User: The target is a TonB family protein from Pseudomonadota: MSARVIANVMPELPESLRDKPLEATVVVRFAIAADGNATATLIQATPDPRINQWLLGVFKHWRFFPALRDNAPVASTLEIRQPVSVQ

The starting nanobody, numbered sequentially, is: QVQLQESGGGLVQAGGSLRLSCVASGRTSDDYRDVWFRQAPGKERKFVAAIYDRATQYAESVKGRFTISRDNAKNTVHLQMNSLKPEDTAVYYCHSRDFGTGRDYWGKGTQVTVSS

The two are predicted to dock like this:
Amino acid sequence: MSARVIANVMPELPESLRDKPLEATVVVRFAIAADGNATATLIQATPDPRINQWLLGVFKHWRFFPALRDNAPVASTLEIRQPVSVQ
Amino acid sequence: QVQLQESGGGLVQAGGSLRLSCVASGRTSDDYRDVWFRQAPGKERKFVAAIYDRATQYAESVKGRFTISRDNAKNTVHLQMNSLKPEDTAVYYCHSRDFGTGRDYWGKGTQVTVSS
Repeated sequence: MSARVIANVMPELPESLRDKPLEATVVVRFAIAADGNATATLIQATPDPRINQWLLGVFKHWRFFPALRDNAPVASTLEIRQPVSVQ
Repeated sequence: QVQLQESGGGLVQAGGSLRLSCVASGRTSDDYRDVWFRQAPGKERKFVAAIYDRATQYAESVKGRFTISRDNAKNTVHLQMNSLKPEDTAVYYCHSRDFGTGRDYWGKGTQVTVSS
């Protein structure tokens, strides 16, 4: 059974980061340990490093069920495409 | 300090039902994942079911027979076990991961014995 996203809140981008329009899709890789703890890496980032730093902070609060093998939790990775829009 | 206490284990005939409870005390945050594990004699500890918020996950061997639920008002996680089989015989442990502190907590376990 593959790992599953169980919480994925995307807050509104702070006002200070909305000074330029942007349409991008980030690709985030989550390394999900057997205990469900996850670490996020942006393997495809936005062109704005400030938004990238903010996104990593957001992804720290995402929650997962780990993958299962033979009814035991195992480490795995999950890649997610997340759209980002600033108007 | 979080402490977990299981209850509701016992002896039951095959086809019967039991309801396990895991009461938590000392919680300081609401960002927990709660898990039931079980360990049969001479075997490794195995995953049974997990709950986070309203999301649930089950081992394939118990899906459709067991239901995990949480009562936040009582800080209690339940495992409703229906259609019990002798292979469900084990010590059942509750586990909680506090994402705010990164700490894991374990109960002492409750014995479930399913007779044929």

Everything said here about structures and binding comes from computed predictions, not measurements.

The first candidate combines Y52D and F99L. Binder Y52, in CDR2, touches target I6, R63 and F65, while F99, in CDR3, rests against R63. What happens?

Reply: Predicted binding is much weaker, and no reliable pose emerges. Losing the aromatic rings around R63 may be responsible, but the substitutions cannot be judged separately.

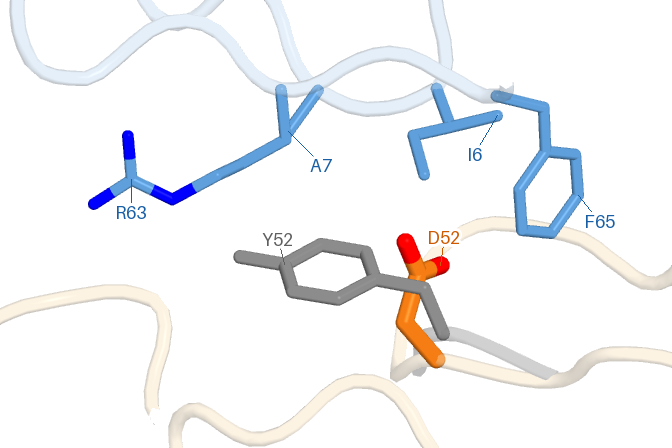
Y52D overlaid on the earlier pose near target I6, R63 and F65, with the old side chain gray, the new one orange and target residues blue. Each close-up shows one of several predicted models, with close polar atoms joined by dashes; a bond that most other predictions lack is treated as absent in the text.

User: What about F99V alone, replacing the ring beside target R63?

Reply: It scores far below the starting design, with no dependable placement. A flat aromatic ring can lie favorably against arginine, which a small, branched valine probably cannot mimic.

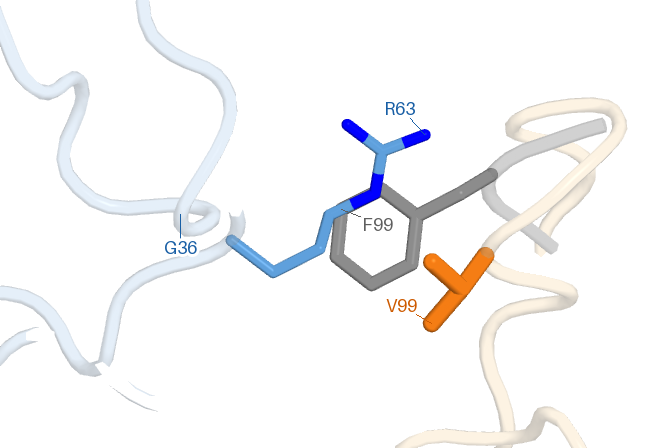
F99V beside target G36 and R63.

User: Next is R33M, in CDR1. The arginine touches target F65 and hydrogen-bonds to the backbone of target D35.

Reply: This is predicted to be highly advantageous, and it becomes the incumbent. M33 gives up the hydrogen bond but contacts both F65 and P66, a nonpolar patch that likely suits methionine better than a charged group. Elsewhere, binder K46 gains contact with target N71, and binder Q57 loses target L68.

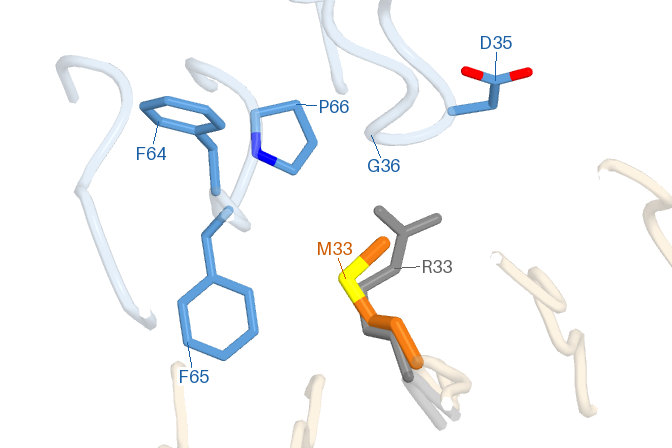
R33M near target D35, F65 and P66.

User: Now A50S with F99A. Binder A50, in CDR2, sits against target F65, and F99 against R63.

Reply: The pair scores far below the incumbent and leaves the pose uncertain. Removing the F99 ring could be enough to explain this, so the serine's effect is unknown.

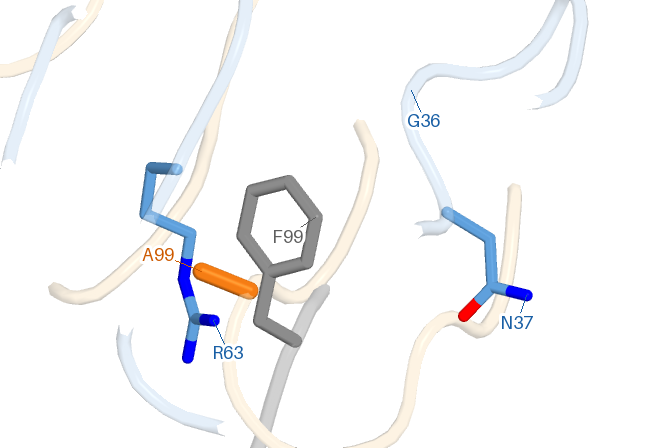
F99A overlaid on the earlier pose near target G36, N37 and R63.

User: How does A55N fare? This CDR2 alanine touches target I6 and F65.

Reply: Predicted binding is weaker. N55 keeps both neighbors, and binder F99 gains contact with target G36. One possible cost is a polar amide sitting against nonpolar side chains without a hydrogen bond to the target.

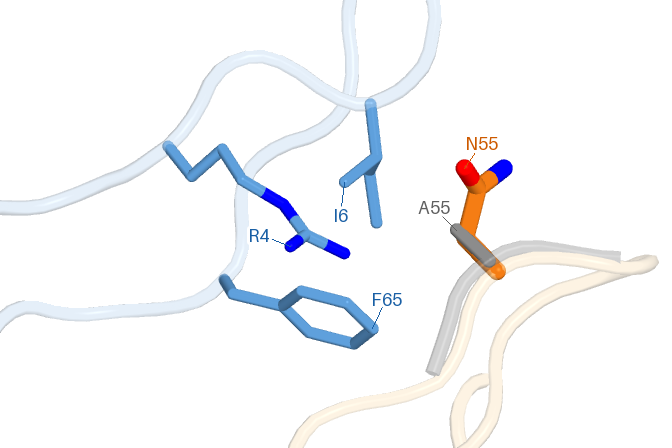
A55N near target R4, I6 and F65.

User: Suppose M33P joins F99L. M33 lies against target F65 and P66, and F99 against R63.

Reply: The combination is predicted to be severely damaging, and the nanobody finds no convincing position. Proline may distort the backbone while leucine removes the ring, but their shares are unclear.

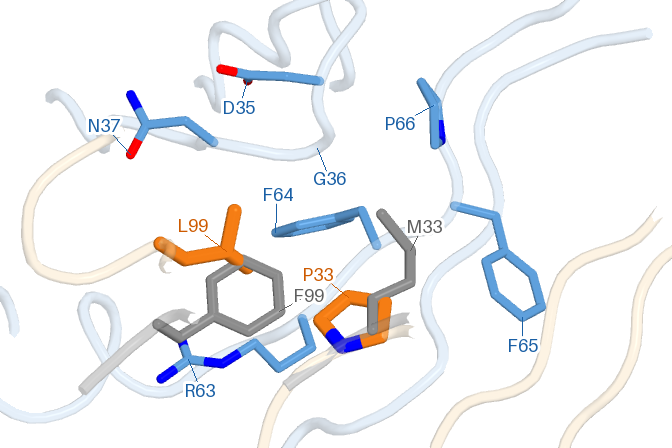
M33P and F99L overlaid on the earlier pose near target R63, F65 and P66.

User: And F99I alone, at that same contact with target R63?

Reply: It scores far below the incumbent, again without a trustworthy pose. Together with valine, this suggests that being hydrophobic is not enough here, and that the ring's shape or aromatic character matters.

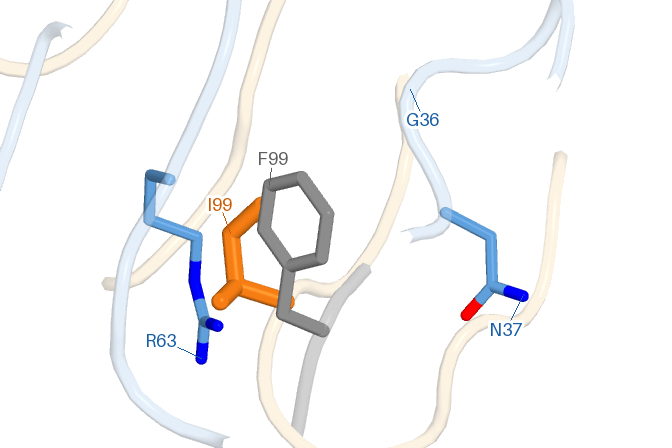
F99I overlaid on the earlier pose near target G36, N37 and R63.

User: What does Q57L do? In the incumbent, this CDR2 glutamine touches target M1 and F65.

Reply: Predicted binding becomes much weaker. L57 contacts target D35, F65 and P66 instead. The binder's framework also loses its hold: F37 leaves target P73, K46 leaves N71, and F47 loses its backbone hydrogen bond to N71. Position 57 may need a long side chain with a polar end to keep the nanobody seated.

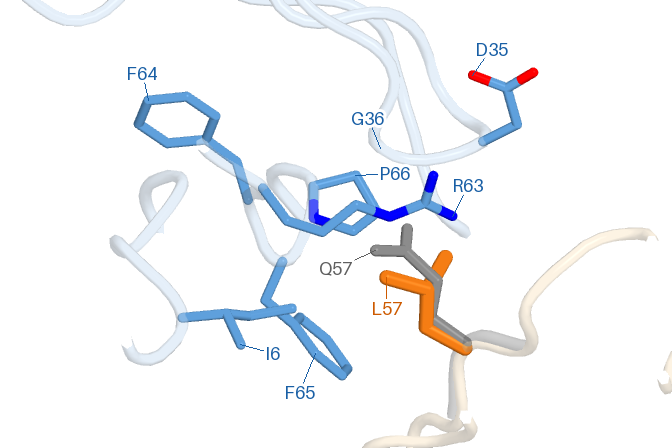
Q57L near target D35, F65 and P66, with the old binder overlaid on the new pose.

User: Next comes R97Y, in CDR3. The arginine forms a salt bridge with target D35 and a hydrogen bond with target N37, lying against both.

Reply: This candidate scores below the incumbent. The nanobody adopts a different pose, with Y97 against target P14 and W54. The positive charge facing D35 probably helps anchor the original arrangement.

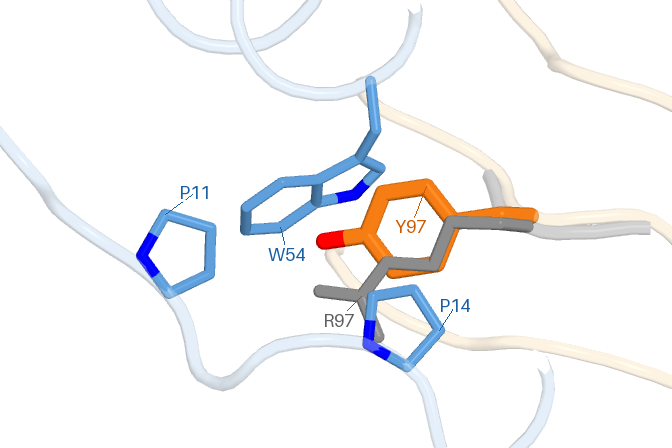
R97Y near target P14 and W54, with the old binder overlaid on the new pose.

User: Consider Y52F with D104Y. Y52 touches target I6, R63 and F65, while D104, in CDR3, sits near the similarly charged target D35.

Reply: Together they are predicted to be very damaging. F52 keeps the same neighbors and Y104 hydrogen-bonds to D35, although binder R97 no longer rests against target N37. These modest shifts do not explain so large a drop, and neither substitution is isolated.

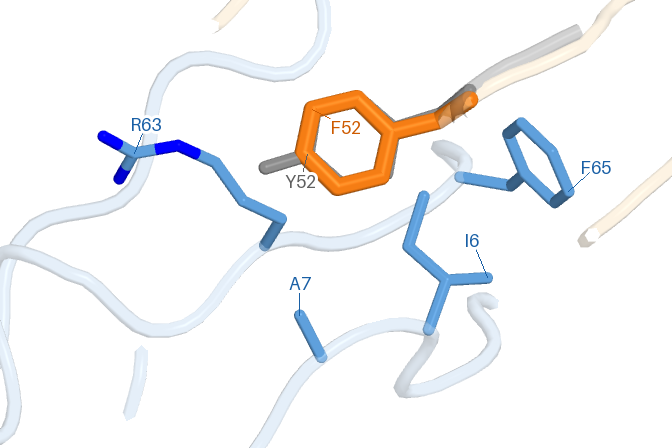
Y52F near target I6, R63 and F65.

User: What about A50S with R97H? A50 touches target F65, and R97 engages target D35 and N37.

Reply: Predicted binding is far weaker. In a changed pose, S50 hydrogen-bonds to target Q53, while H97 meets target P14 and W54, hydrogen-bonding to the latter. Histidine is mostly neutral, so the lost salt bridge may matter as it seems to with tyrosine, though serine could contribute.

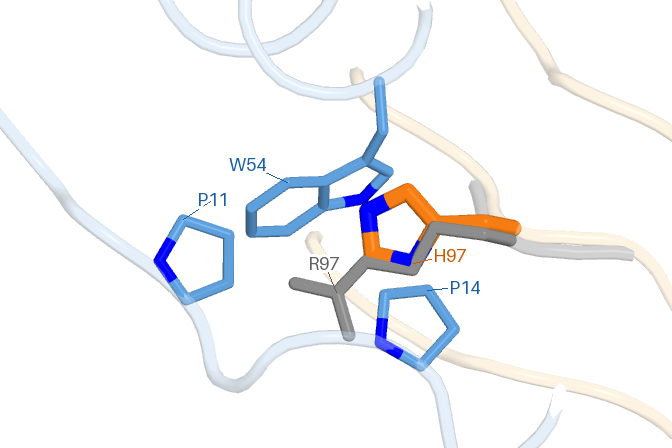
R97H near target P14 and W54, with the old binder overlaid on the new pose.

User: Now A55N, Q57R and R97K together. A55 touches target I6 and F65, Q57 touches M1 and F65, and R97 engages D35 and N37.

Reply: This candidate scores above the incumbent and replaces it, carrying all three substitutions forward. N55 and R57 keep their neighbors and add hydrogen bonds to the target backbone, N55 at I6 and R57 at S2 and P66, although R57 approaches the positive target R4. K97 retains the D35 salt bridge but loses the hydrogen bond to N37. The new backbone bonds may explain the gain, but no single substitution earns the credit. Since A55N alone scores lower, its effect may depend on its companions.

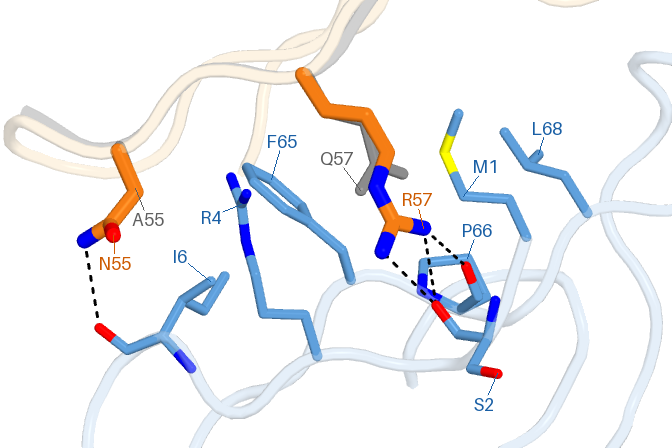
Q57R and A55N near target M1, S2, R4, I6, F65 and P66.

User: Then R54E with D104N? Binder R54, in CDR2, has no consistent target contact, and D104 lies near target D35.

Reply: Predicted binding is stronger, so both enter the incumbent. N104 rests against D35 and hydrogen-bonds to it, plausibly turning repulsion into attraction. E54 also makes no lasting contact, but a longer-range charge effect cannot be excluded.

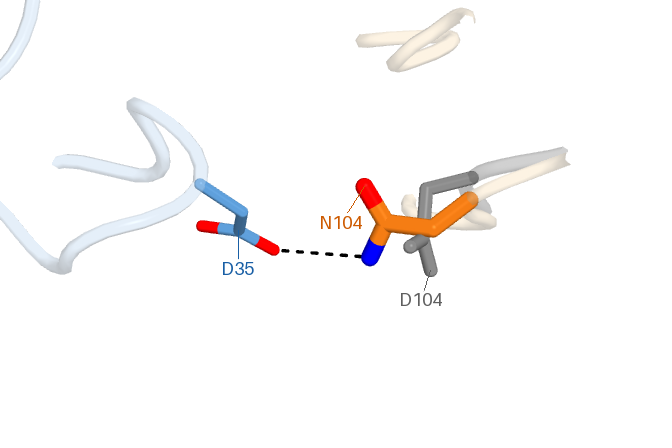
D104N beside target D35.

User: Take I51R, Y52S and N104L. Binder I51, in CDR2, only grazes target F65, Y52 touches I6, R63 and F65, and N104 hydrogen-bonds to D35.

Reply: The set scores far below the incumbent, with no credible pose. Serine removes a broad aromatic surface, leucine's side chain cannot hydrogen-bond, and arginine introduces a charge. Any of these could contribute.

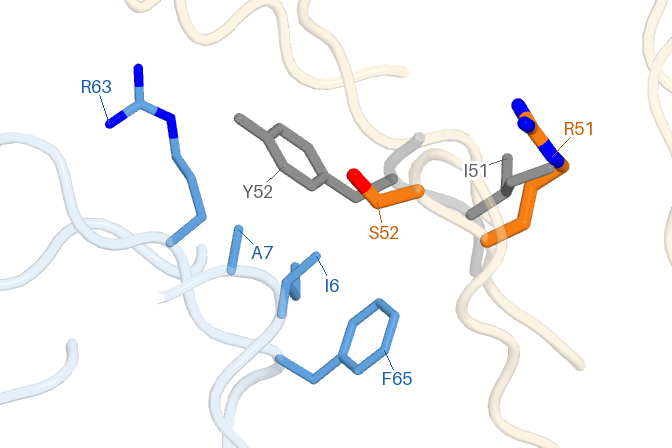
Y52S and I51R overlaid near target I6, R63 and F65.

User: How about D31G? This CDR1 aspartate forms a salt bridge with target R63.

Reply: It is predicted to be tolerated, scoring about level with the incumbent, which stays. G31 hardly reaches R63, but binder Y52 gains a hydrogen bond to it. Binder K97 also hydrogen-bonds to target N37, and binder F47 rests against target N71. These gains may offset the lost bridge.

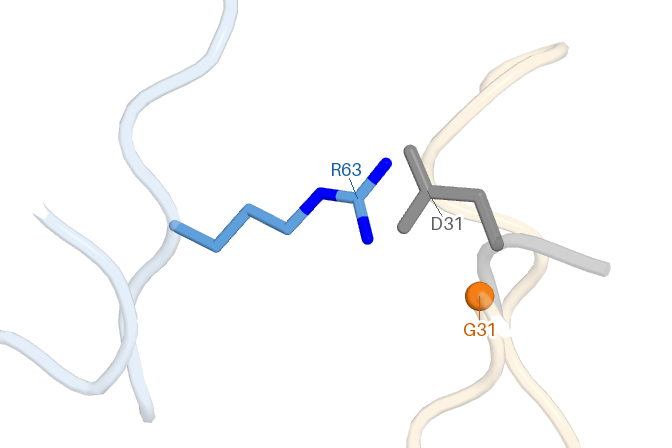
D31G beside target R63.

User: Next are M33R, N55A and K97R. M33 touches target F65 and P66, N55 touches I6 and F65 and hydrogen-bonds to the I6 backbone, and K97 pairs with D35.

Reply: Predicted binding is weaker. R33 regains its hydrogen bond to the D35 backbone but loses P66, A55 lacks the bond to I6, and R97 recovers the bond to N37. Losing methionine is a likely contributor given the earlier R33M result, although this candidate does not isolate it.

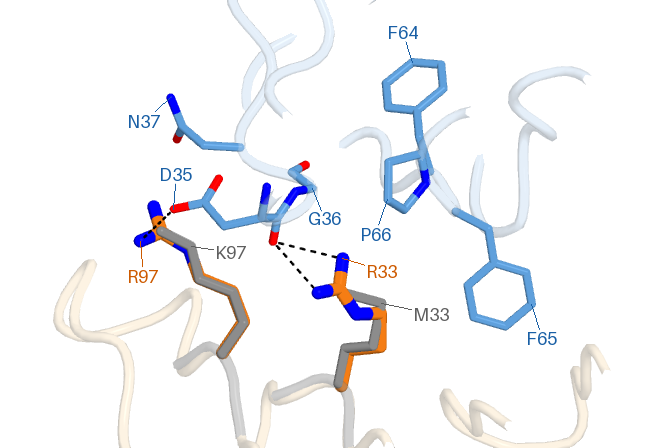
M33R and K97R near target D35, N37, F65 and P66.

User: Which design is best overall, and what does this target want?

Reply: The best carries R33M, R54E, A55N, Q57R, R97K and D104N. It scores far above the start, with a confidently predicted interface. Its sequence is: QVQLQESGGGLVQAGGSLRLSCVASGRTSDDYMDVWFRQAPGKERKFVAAIYDENTRYAESVKGRFTISRDNAKNTVHLQMNSLKPEDTAVYYCHSKDFGTGRNYWGKGTQVTVSS

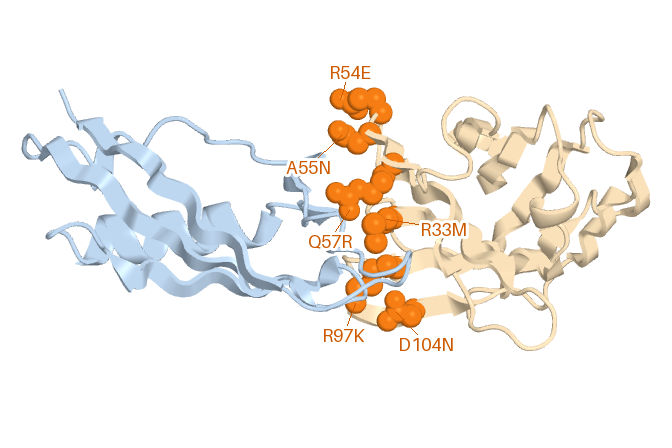
The final complex, with the target pale blue, the binder pale orange and side chains that differ from the start as orange spheres.

The predictions favor surrounding target F65 with binder M33, A50, Y52, N55 and R57, with a flexible nonpolar side chain at 33 also reaching P66. They favor phenylalanine at 99 against target R63, whereas the salt bridge from binder D31 appears dispensable. Tyrosine at 52 seems worth keeping, although it only changes alongside other substitutions.

Facing target D35, the predictions favor a positive residue at 97 and, less certainly, a neutral amide at 104. Binder N55 and R57, supported only in combination, join T56 in hydrogen-bonding to the target backbone. Framework residues F37, K46 and F47 hold the target loop from L68 to P73.

The substitutions to avoid, on these predictions, are aliphatic residues at 99, leucine at 57, a return to arginine at 33, and anything that removes the positive charge at 97.